The target is the alpha subunit of integration host factor, a bacterial protein that binds and sharply bends DNA. The site is a largely hydrophobic surface formed by helices and an adjoining pair of strands, with polar residues around its rim.

Target sequence: MEFSVESLETPALTKAHLAELLFEQIGLNKRESKDMIDAFFDLISDSLVDGNDVKISGFGNFQIRTKAPRPGRNPRTGEAIPIQARRVVTFHASHKLKDQIQGDSAADIAE

Starting design, an 86-residue minibinder: MKYRITKKQRKKLKKLIRKAIRFLKKLKKAKKSGASRKAVAFYATAFARLLTYVIMTVAGIDVPEDEPLTPEEAEELYEELLEELE

This is the structural model for those sequences.
């Protein structure tokens, strides 16, 4: 309730918006634009599901990490139910992208 | 506000997206026909690099221009991927 509403009016970039940009700015028809965007992210998703990192030059790296199993229990019965190992994905932006996000300089925060 | 590309960028991006479409078609055909992992990797990488550049450019992100992979570069990438799978 303390935040300005006008700062929340900026739309998030979506796959649909990317497809519209290809149509509007390049002239690729709408069906091909959607198919290209879907294929791109499916390729990334498929590679990550296969356990492979995805390195995109100038943009960043998607990394697969395995989290160790942990002990746990059923809160209703107290029965031990271990939390299984699971895979998570993390994203690390490239240095070039980080610089572009900051604008004029890559100055450290501690200044 | 919407990001705007220049006329020069638009001409270049049209060429690149046509190349990307060809690589995507080759990738789909290669997967269906059971082509070698090397061929699949080449087409997938070529498609991803070209489309990444196009997407980031229309989104207003200035990234280095990547050229399409040569057969030699694709072979090297494929060998690196195989080593990672061991």
């Amino acid at each position: 309730m303390e935040f300005s509403v006008e700062s929340l009016e900026t739309p998030a970039l979506t796959k649909a918006h990317l497809a519209e940009l290809l149509f509007e700015q390049i002239g690729l028809n709408k069906r091909e634009s959607k198919d290209m965007i879907d294929a791109f992210f499916d390729l990334i998703s498929d590679s990550l599901v296969d356990g492979n990192d995805v390195k995109i030059s100038g943009f960043g790296n998607f990394q697969i990490r395995t989290k160790a199993p942990r002990p746990g229990r059923n809160p209703r019965t107290g029965e031990a139910i271990p939390i299984q190992a699971r895979r998570v994905v993390t994203f690390h932006a490239s240095h070039k992208l980080k610089d572009q996000i900051q604008g004029d300089s890559a100055a450290d925060i501690a200044e | 506000m919407k990001y705007r590309i220049t006329k020069k960028q638009r001409k270049k991006l049209k060429k690149l997206i046509r190349k990307a479409i060809r690589f995507l078609k080759k990738l789909k055909k290669a997967k269906k026909s059971g082509a070698s992992r090397k061929a699949v990797a080449f087409y997938a990488t070529a498609f991803a690099r070209l489309l990444t550049y196009v997407i980031m450019t229309v989104a207003g992100i200035d990234v280095p221009e990547d050229e399409p992979l040569t057969p030699e570069e694709a072979e090297e990438l494929y060998e690196e991927l195989l080593e990672e799978l061991e």

Nothing here has been measured; all structures and effects on binding are computed predictions.

At the start, the binder's first helix runs past target Gln25, Ile26, Met36 and Ala39, while its second covers a patch around target Phe40. The loop that follows reaches target Lys96 and Gln100. Each mutant is made from the current lead, the best design so far, and residues belong to the binder unless assigned to the target.

Computationally, the binder carrying Ala44Leu binds less favorably than the starting design. Ala44, on the second helix, rests against target Leu43, and with leucine there the binder cannot be placed reliably. Space is probably limited, and alanine stays.

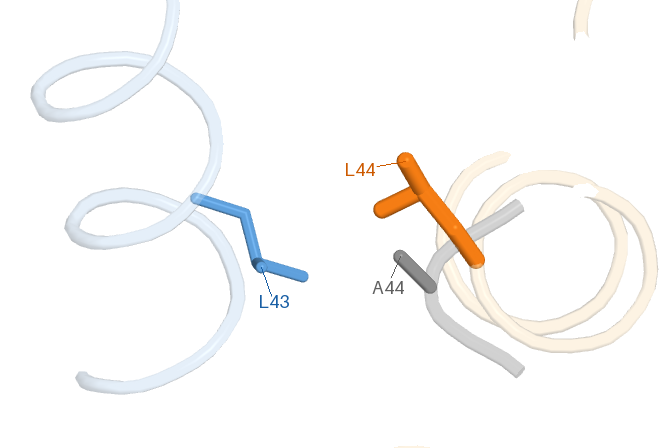
Ala44Leu beside target Leu43, with the old side chain in gray, the new one in orange and the target in blue. Each close-up shows one of several predicted models, with close polar atoms joined by dashes; only those that persist from model to model count as bonds in the text.

Ile5Ser + Val58Thr leaves the predicted hold on the target far looser. In the current lead, Ile5 of the opening loop meets target Gln25 through packing and a backbone hydrogen bond, and Val58 lies against target Leu21 and Ile26. The mutant has no dependable binding geometry, perhaps because both mutations put hydroxyls in place of hydrocarbon.

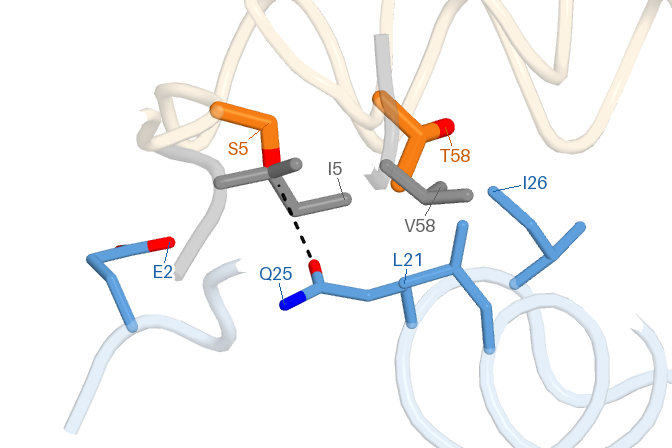
Ile5Ser + Val58Thr with target Glu2, Leu21, Gln25 and Ile26.

Lys28Arg is predicted to make a better binder, which becomes the current lead. Lys28, on the first helix, has no lasting partner, whereas arginine forms a salt bridge with target Asp35. Ile17 also gains contact with target Met36. Since the charge is unchanged, the benefit probably comes from the reach and hydrogen-bonding geometry of the guanidinium group.

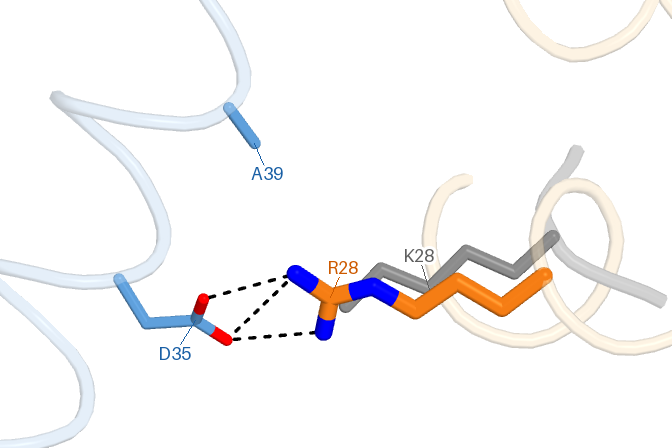
Lys28Arg with target Asp35 and Ala39.

Our model suggests that Lys2Met + Arg28Tyr severely hinders recognition. It removes the charges that pair Lys2 with target Glu24 and Arg28 with target Asp35, and no convincing complex emerges. Either loss could be responsible.

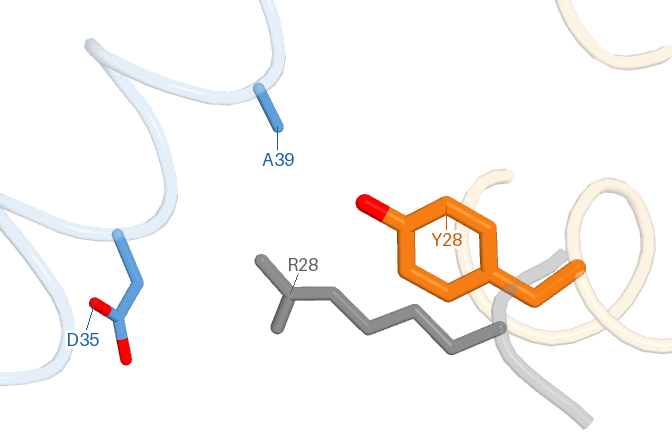
Arg28Tyr with target Asp35 and Ala39.

Computationally, the Arg4Leu mutant binds comparably to the current lead and is not kept. Leucine presses on target Gln25, which arginine only grazes, and Val58 gains contact there too. These gains seem to be offset: Ile5 loses its backbone hydrogen bond, and Ile55 and Val58 leave target Leu18 and Leu21, respectively.

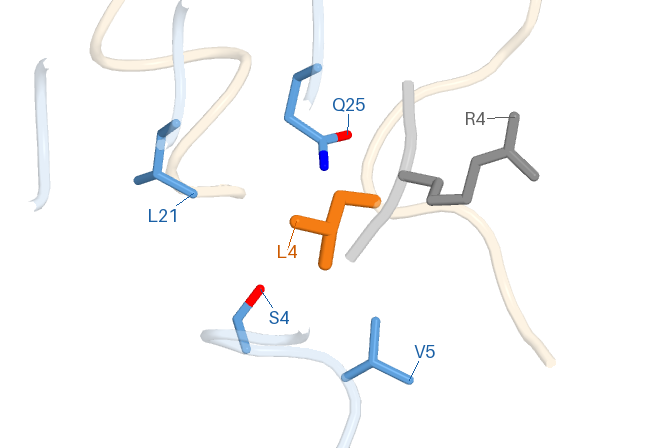
Arg4Leu with target Ser4, Val5, Leu21 and Gln25.

Leu27Gln loosens the modelled hold on the target. Leu27, on the first helix, lies against target Leu43, which glutamine scarcely reaches. A polar amide is presumably a poor cover for this hydrophobic spot, even though Ile17 picks up contact with target Ile26.

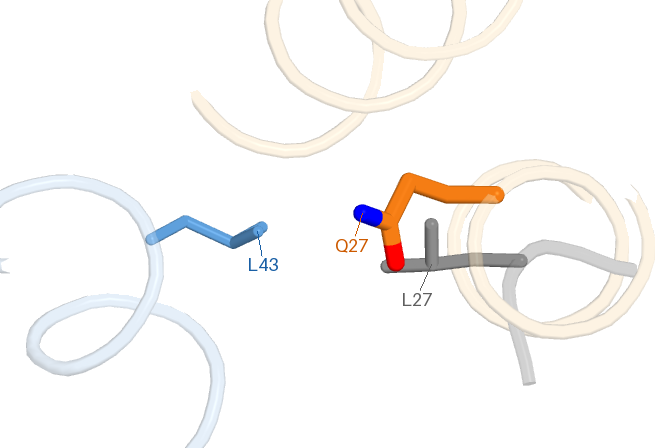
Leu27Gln with target Leu43.

Relative to the current lead, Tyr3Ser + Leu51Tyr makes a far poorer predicted binder, with no trustworthy placement. Tyr3 bonds to target Gln25 through its backbone, as serine could in principle. Leu51 sits against target Met36 and Phe40, where a rigid ring with a polar tip may fit badly, although the two effects are not separated.

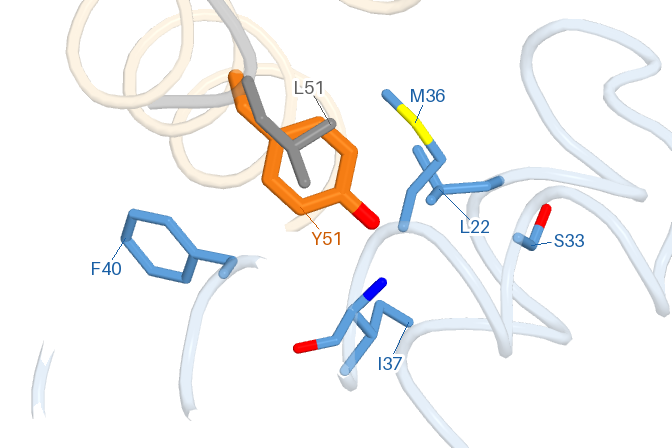
Leu51Tyr with target Leu22, Ser33, Met36, Ile37 and Phe40.

Our model suggests that Ile5Leu + Leu24Glu + Val54Ser + Ile55Met greatly impairs recognition. The mutations put a charge where Leu24 meets target Ala39, and a hydroxyl where Val54 skims target Leu22 and Ile26. They also reshape Ile5, beside target Gln25, and Ile55, which nestles among target Leu18, Ile37 and Phe40. Added polarity is a plausible cause, but the complex is too uncertain to tell.

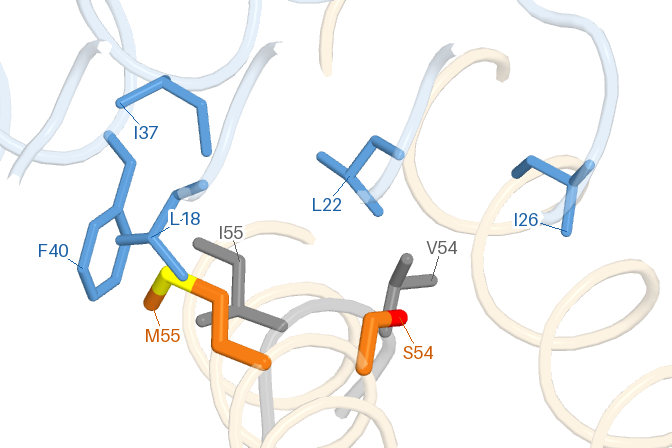
Val54Ser + Ile55Met with target Leu18, Leu22, Ile26, Ile37 and Phe40.

Computationally, the binder carrying Lys2Arg + Arg4Lys + Ile17His + Phe47Tyr binds far less favorably. The two loop mutations preserve charge. The others add polar groups where Ile17 meets target Leu28 and Met36, and where Phe47 spans target Met36, Ala39, Phe40 and Leu43. Without a reliable structure, no single mutation can be blamed.

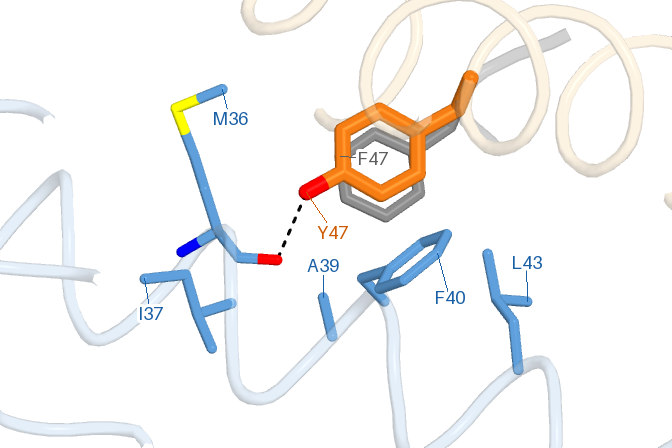
Phe47Tyr with target Met36, Ile37, Ala39, Phe40 and Leu43.

Ala20Phe + Leu51Phe leaves the predicted hold much looser and the binder's position unresolved. Ala20 just brushes target Met36, and Leu51 already occupies the space by target Met36 and Phe40. Two new rings may overfill this region.

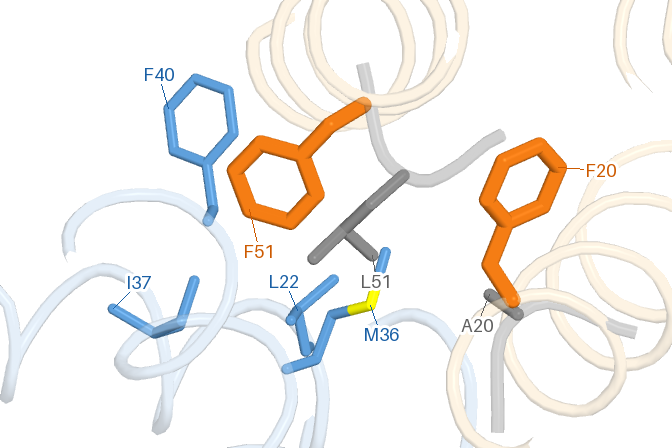
Ala20Phe + Leu51Phe with target Leu22, Met36, Ile37 and Phe40.

Lys14Arg + Leu51Met gives a better predicted binder, and both mutations pass into the current lead. Arg14 keeps lysine's contact with target Ile26 and adds a hydrogen bond to its backbone. Met51 still lies on target Met36 and Phe40, where an unbranched, flexible chain may settle easily. Val58 gains target Leu22 while Thr52 loses target Phe40. The credit cannot be divided between the mutations.

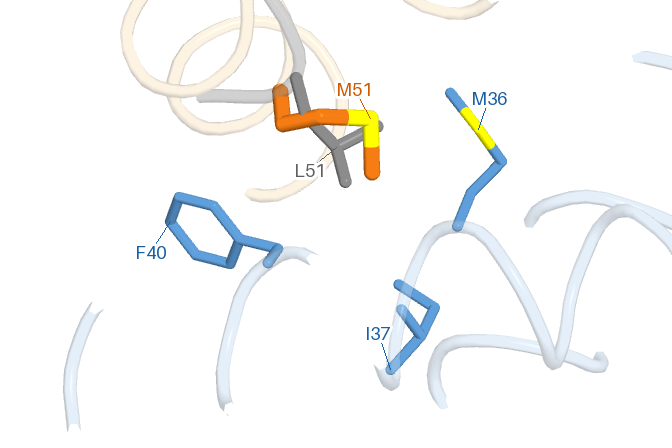
Leu51Met with target Met36, Ile37 and Phe40.

Our model suggests that Tyr3Trp + Arg14Lys + Ala44Val + Pro64Lys hinders recognition. Lys14 gives up the hydrogen bond to target Ile26, Lys64 lacks proline's contact with target Lys96, and Asp62 no longer nestles against target Gln100. Contacts at positions 3 and 44 change little, so those losses are the more visible explanation.

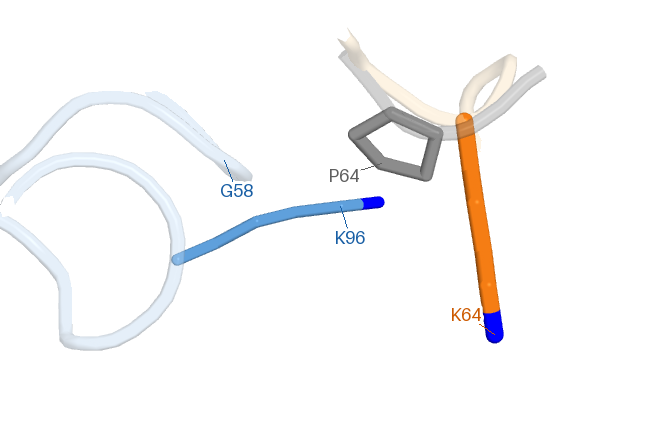
Pro64Lys with target Gly58 and Lys96.

Computationally, the binder carrying Phe47Tyr alone binds comparably to the current lead and is not retained. Tyrosine keeps the ring's contacts, reaches target Leu43 together with Leu27, and donates a hydrogen bond to the backbone of target Met36. The cost of stripping water from the hydroxyl may cancel these gains.

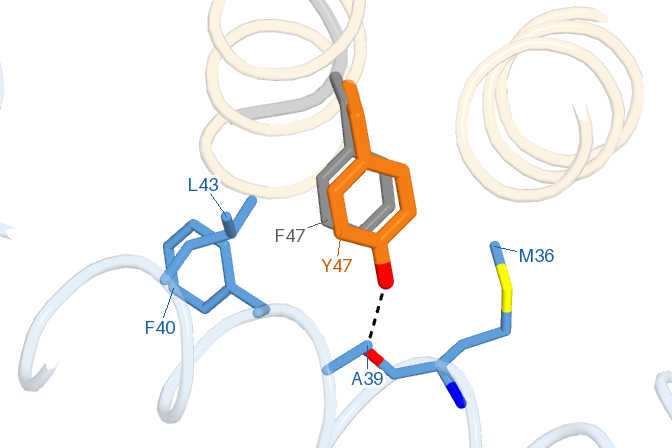
Phe47Tyr with target Met36, Ala39, Phe40 and Leu43.

Gln9Leu + Leu13Ala + Phe47Tyr + Thr52Ser tightens the predicted hold, and this mutant becomes the current lead. Tyr47 again bonds to target Met36, and Ser52 lies on target Phe40 where threonine meets target Ile56. Ala13 largely withdraws from target Ile26, while position 9 has no steady contact either way. Elsewhere, Leu27 gains target Leu43, Val58 gains target Gln25, and Val63 forms a backbone hydrogen bond to target Lys96. Because Phe47Tyr alone is neutral, the improvement appears to need at least one of its companions.

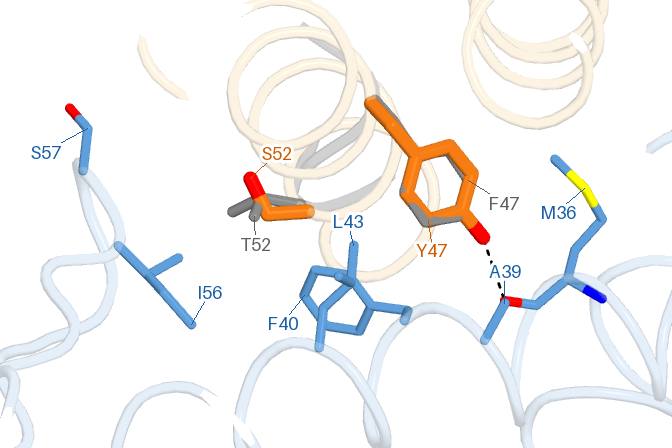
Phe47Tyr + Thr52Ser with target Met36, Ala39, Phe40, Leu43, Ile56 and Ser57.

Relative to the current lead, Leu27Val + Ala35Leu + Met56Gly + Asp62Pro makes a much poorer predicted binder. Val27 hardly reaches target Leu43, Gly56 has no side chain to cover target Phe59, and Pro62 cannot reproduce aspartate's backbone and side-chain hydrogen bonds to target Gln100. Position 35 stays out of contact. The binder shifts, and new contacts by Ala48 and Pro64 come with losses at Ser52, Ile61 and Val63.

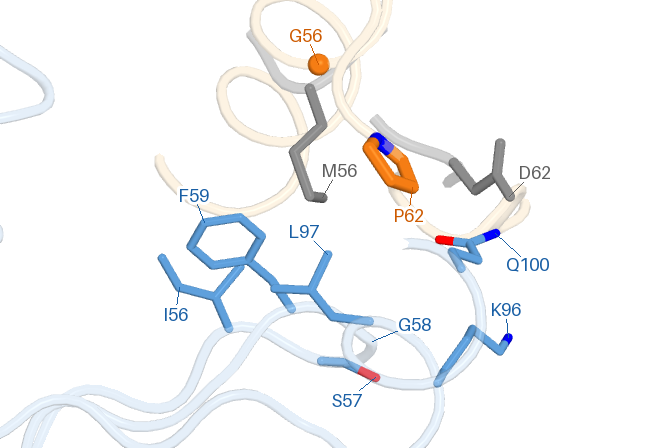
Met56Gly + Asp62Pro with target Ile56 through Phe59, Lys96, Leu97 and Gln100.

Our model suggests that Ile5Tyr + Ala44Val strongly hinders recognition. Tyr5 still touches target Gln25, but the backbone hydrogen bonds to it from positions 3 and 5 disappear, and Val58 moves from it to target Ile26. Asp62 also loses a hydrogen bond to target Gln100. Valine, like alanine, only grazes target Leu43, so a disturbed opening loop is the likelier cause.

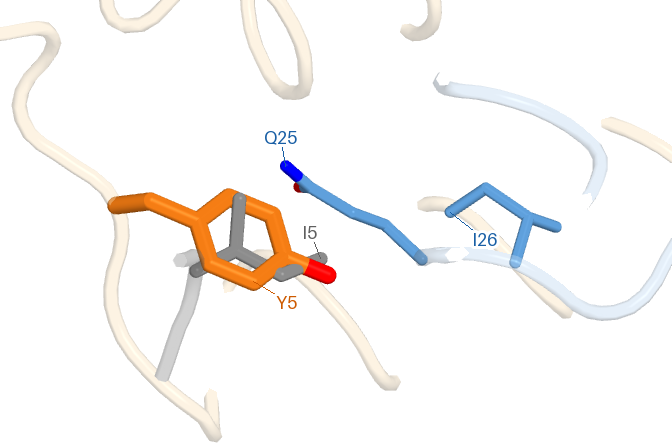
Ile5Tyr with target Gln25 and Ile26.

Computationally, the Arg10Lys + Ala13Val + Ala44Leu + Ser52Asn mutant binds far less favorably. Lys10 keeps target Ile26 but loses arginine's packing and hydrogen bond with target Gln25. Val13 and Leu44 make fuller contact with target Ile26 and Leu43, respectively, and Asn52 trades target Phe40 for target Ile56 and a bond to the backbone of target Ser57. Meanwhile Ile17 leaves target Met36 and Gly60 loses its bond to target Gln100. The new contacts apparently do not repay the old.

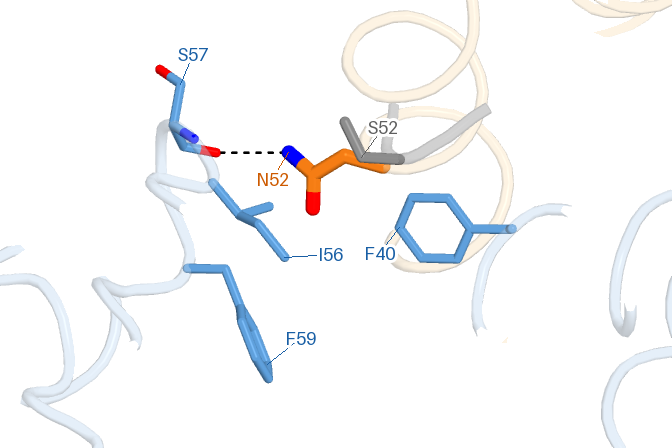
Ser52Asn with target Phe40, Ile56, Ser57 and Phe59.

Ser52Leu alone leaves the modelled hold far looser. Like asparagine, leucine meets target Ile56 instead of target Phe40. The backbone hydrogen bonds from Gly60 to target Gln100 and from Val63 to target Lys96 are lost, suggesting that bulk here levers the following loop away.

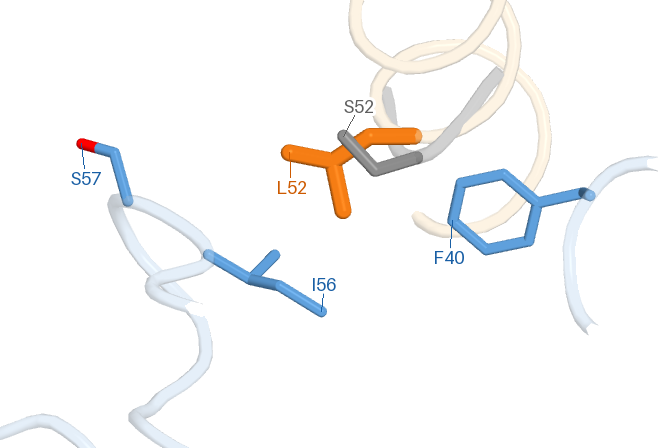
Ser52Leu with target Phe40, Ile56 and Ser57.

Ile21His + Tyr47Trp + Met51Ile + Ile61His is predicted to make a far poorer binder, with no well-defined complex. Polar rings replace Ile21, against target Glu32 and Met36, and Ile61, against target Phe59. Over target Met36 and Phe40, tryptophan removes the bonding hydroxyl and adds bulk, while isoleucine adds branching. Any of these could contribute.

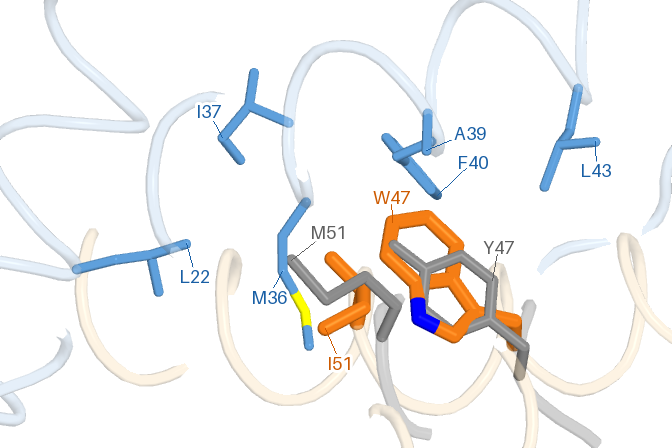
Tyr47Trp + Met51Ile with target Leu22, Met36, Ile37, Ala39, Phe40 and Leu43.

The best design overall carries Gln9Leu + Leu13Ala + Lys14Arg + Lys28Arg + Phe47Tyr + Leu51Met + Thr52Ser. It is predicted to bind far better than the starting design, and its interface is modelled with confidence.

Final sequence: MKYRITKKLRKKARKLIRKAIRFLKKLRKAKKSGASRKAVAFYATAYARLMSYVIMTVAGIDVPEDEPLTPEEAEELYEELLEELE

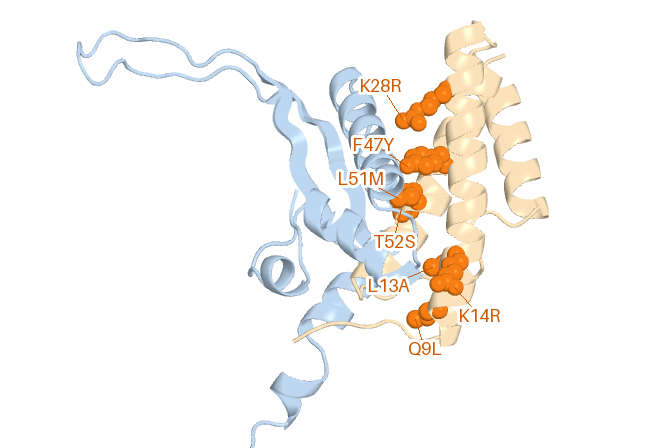
The final complex, with the target in pale blue, the binder in pale orange and the side chains that differ from the start as orange spheres.

The predictions favor a closely fitted hydrophobic center over target Met36, Ala39, Phe40 and Leu43. It takes phenylalanine or tyrosine at binder position 47, a flexible chain such as methionine at 51, and aliphatic residues at 17, 21, 24, 27 and 55. Val58 extends this surface toward target Leu21 and Leu22, and Met56 and Ile61 cover target Phe59. Positions 44 and 52 are best kept small, since leucine alone at either weakens predicted binding.

At the rim, the predictions favor arginine at 28 to pair with target Asp35 and, on the less direct evidence of combined mutants, at 10 and 14 to bond with the backbone of target Gln25 and Ile26. They also favor keeping both loops anchored by hydrogen bonds, from binder positions 3 and 5 to target Gln25, and from 60, 62 and 63 to target Gln100 and Lys96. The changes to avoid are polar replacements for the aliphatic contacts, extra rings in the center, and added packing that costs those loop anchors.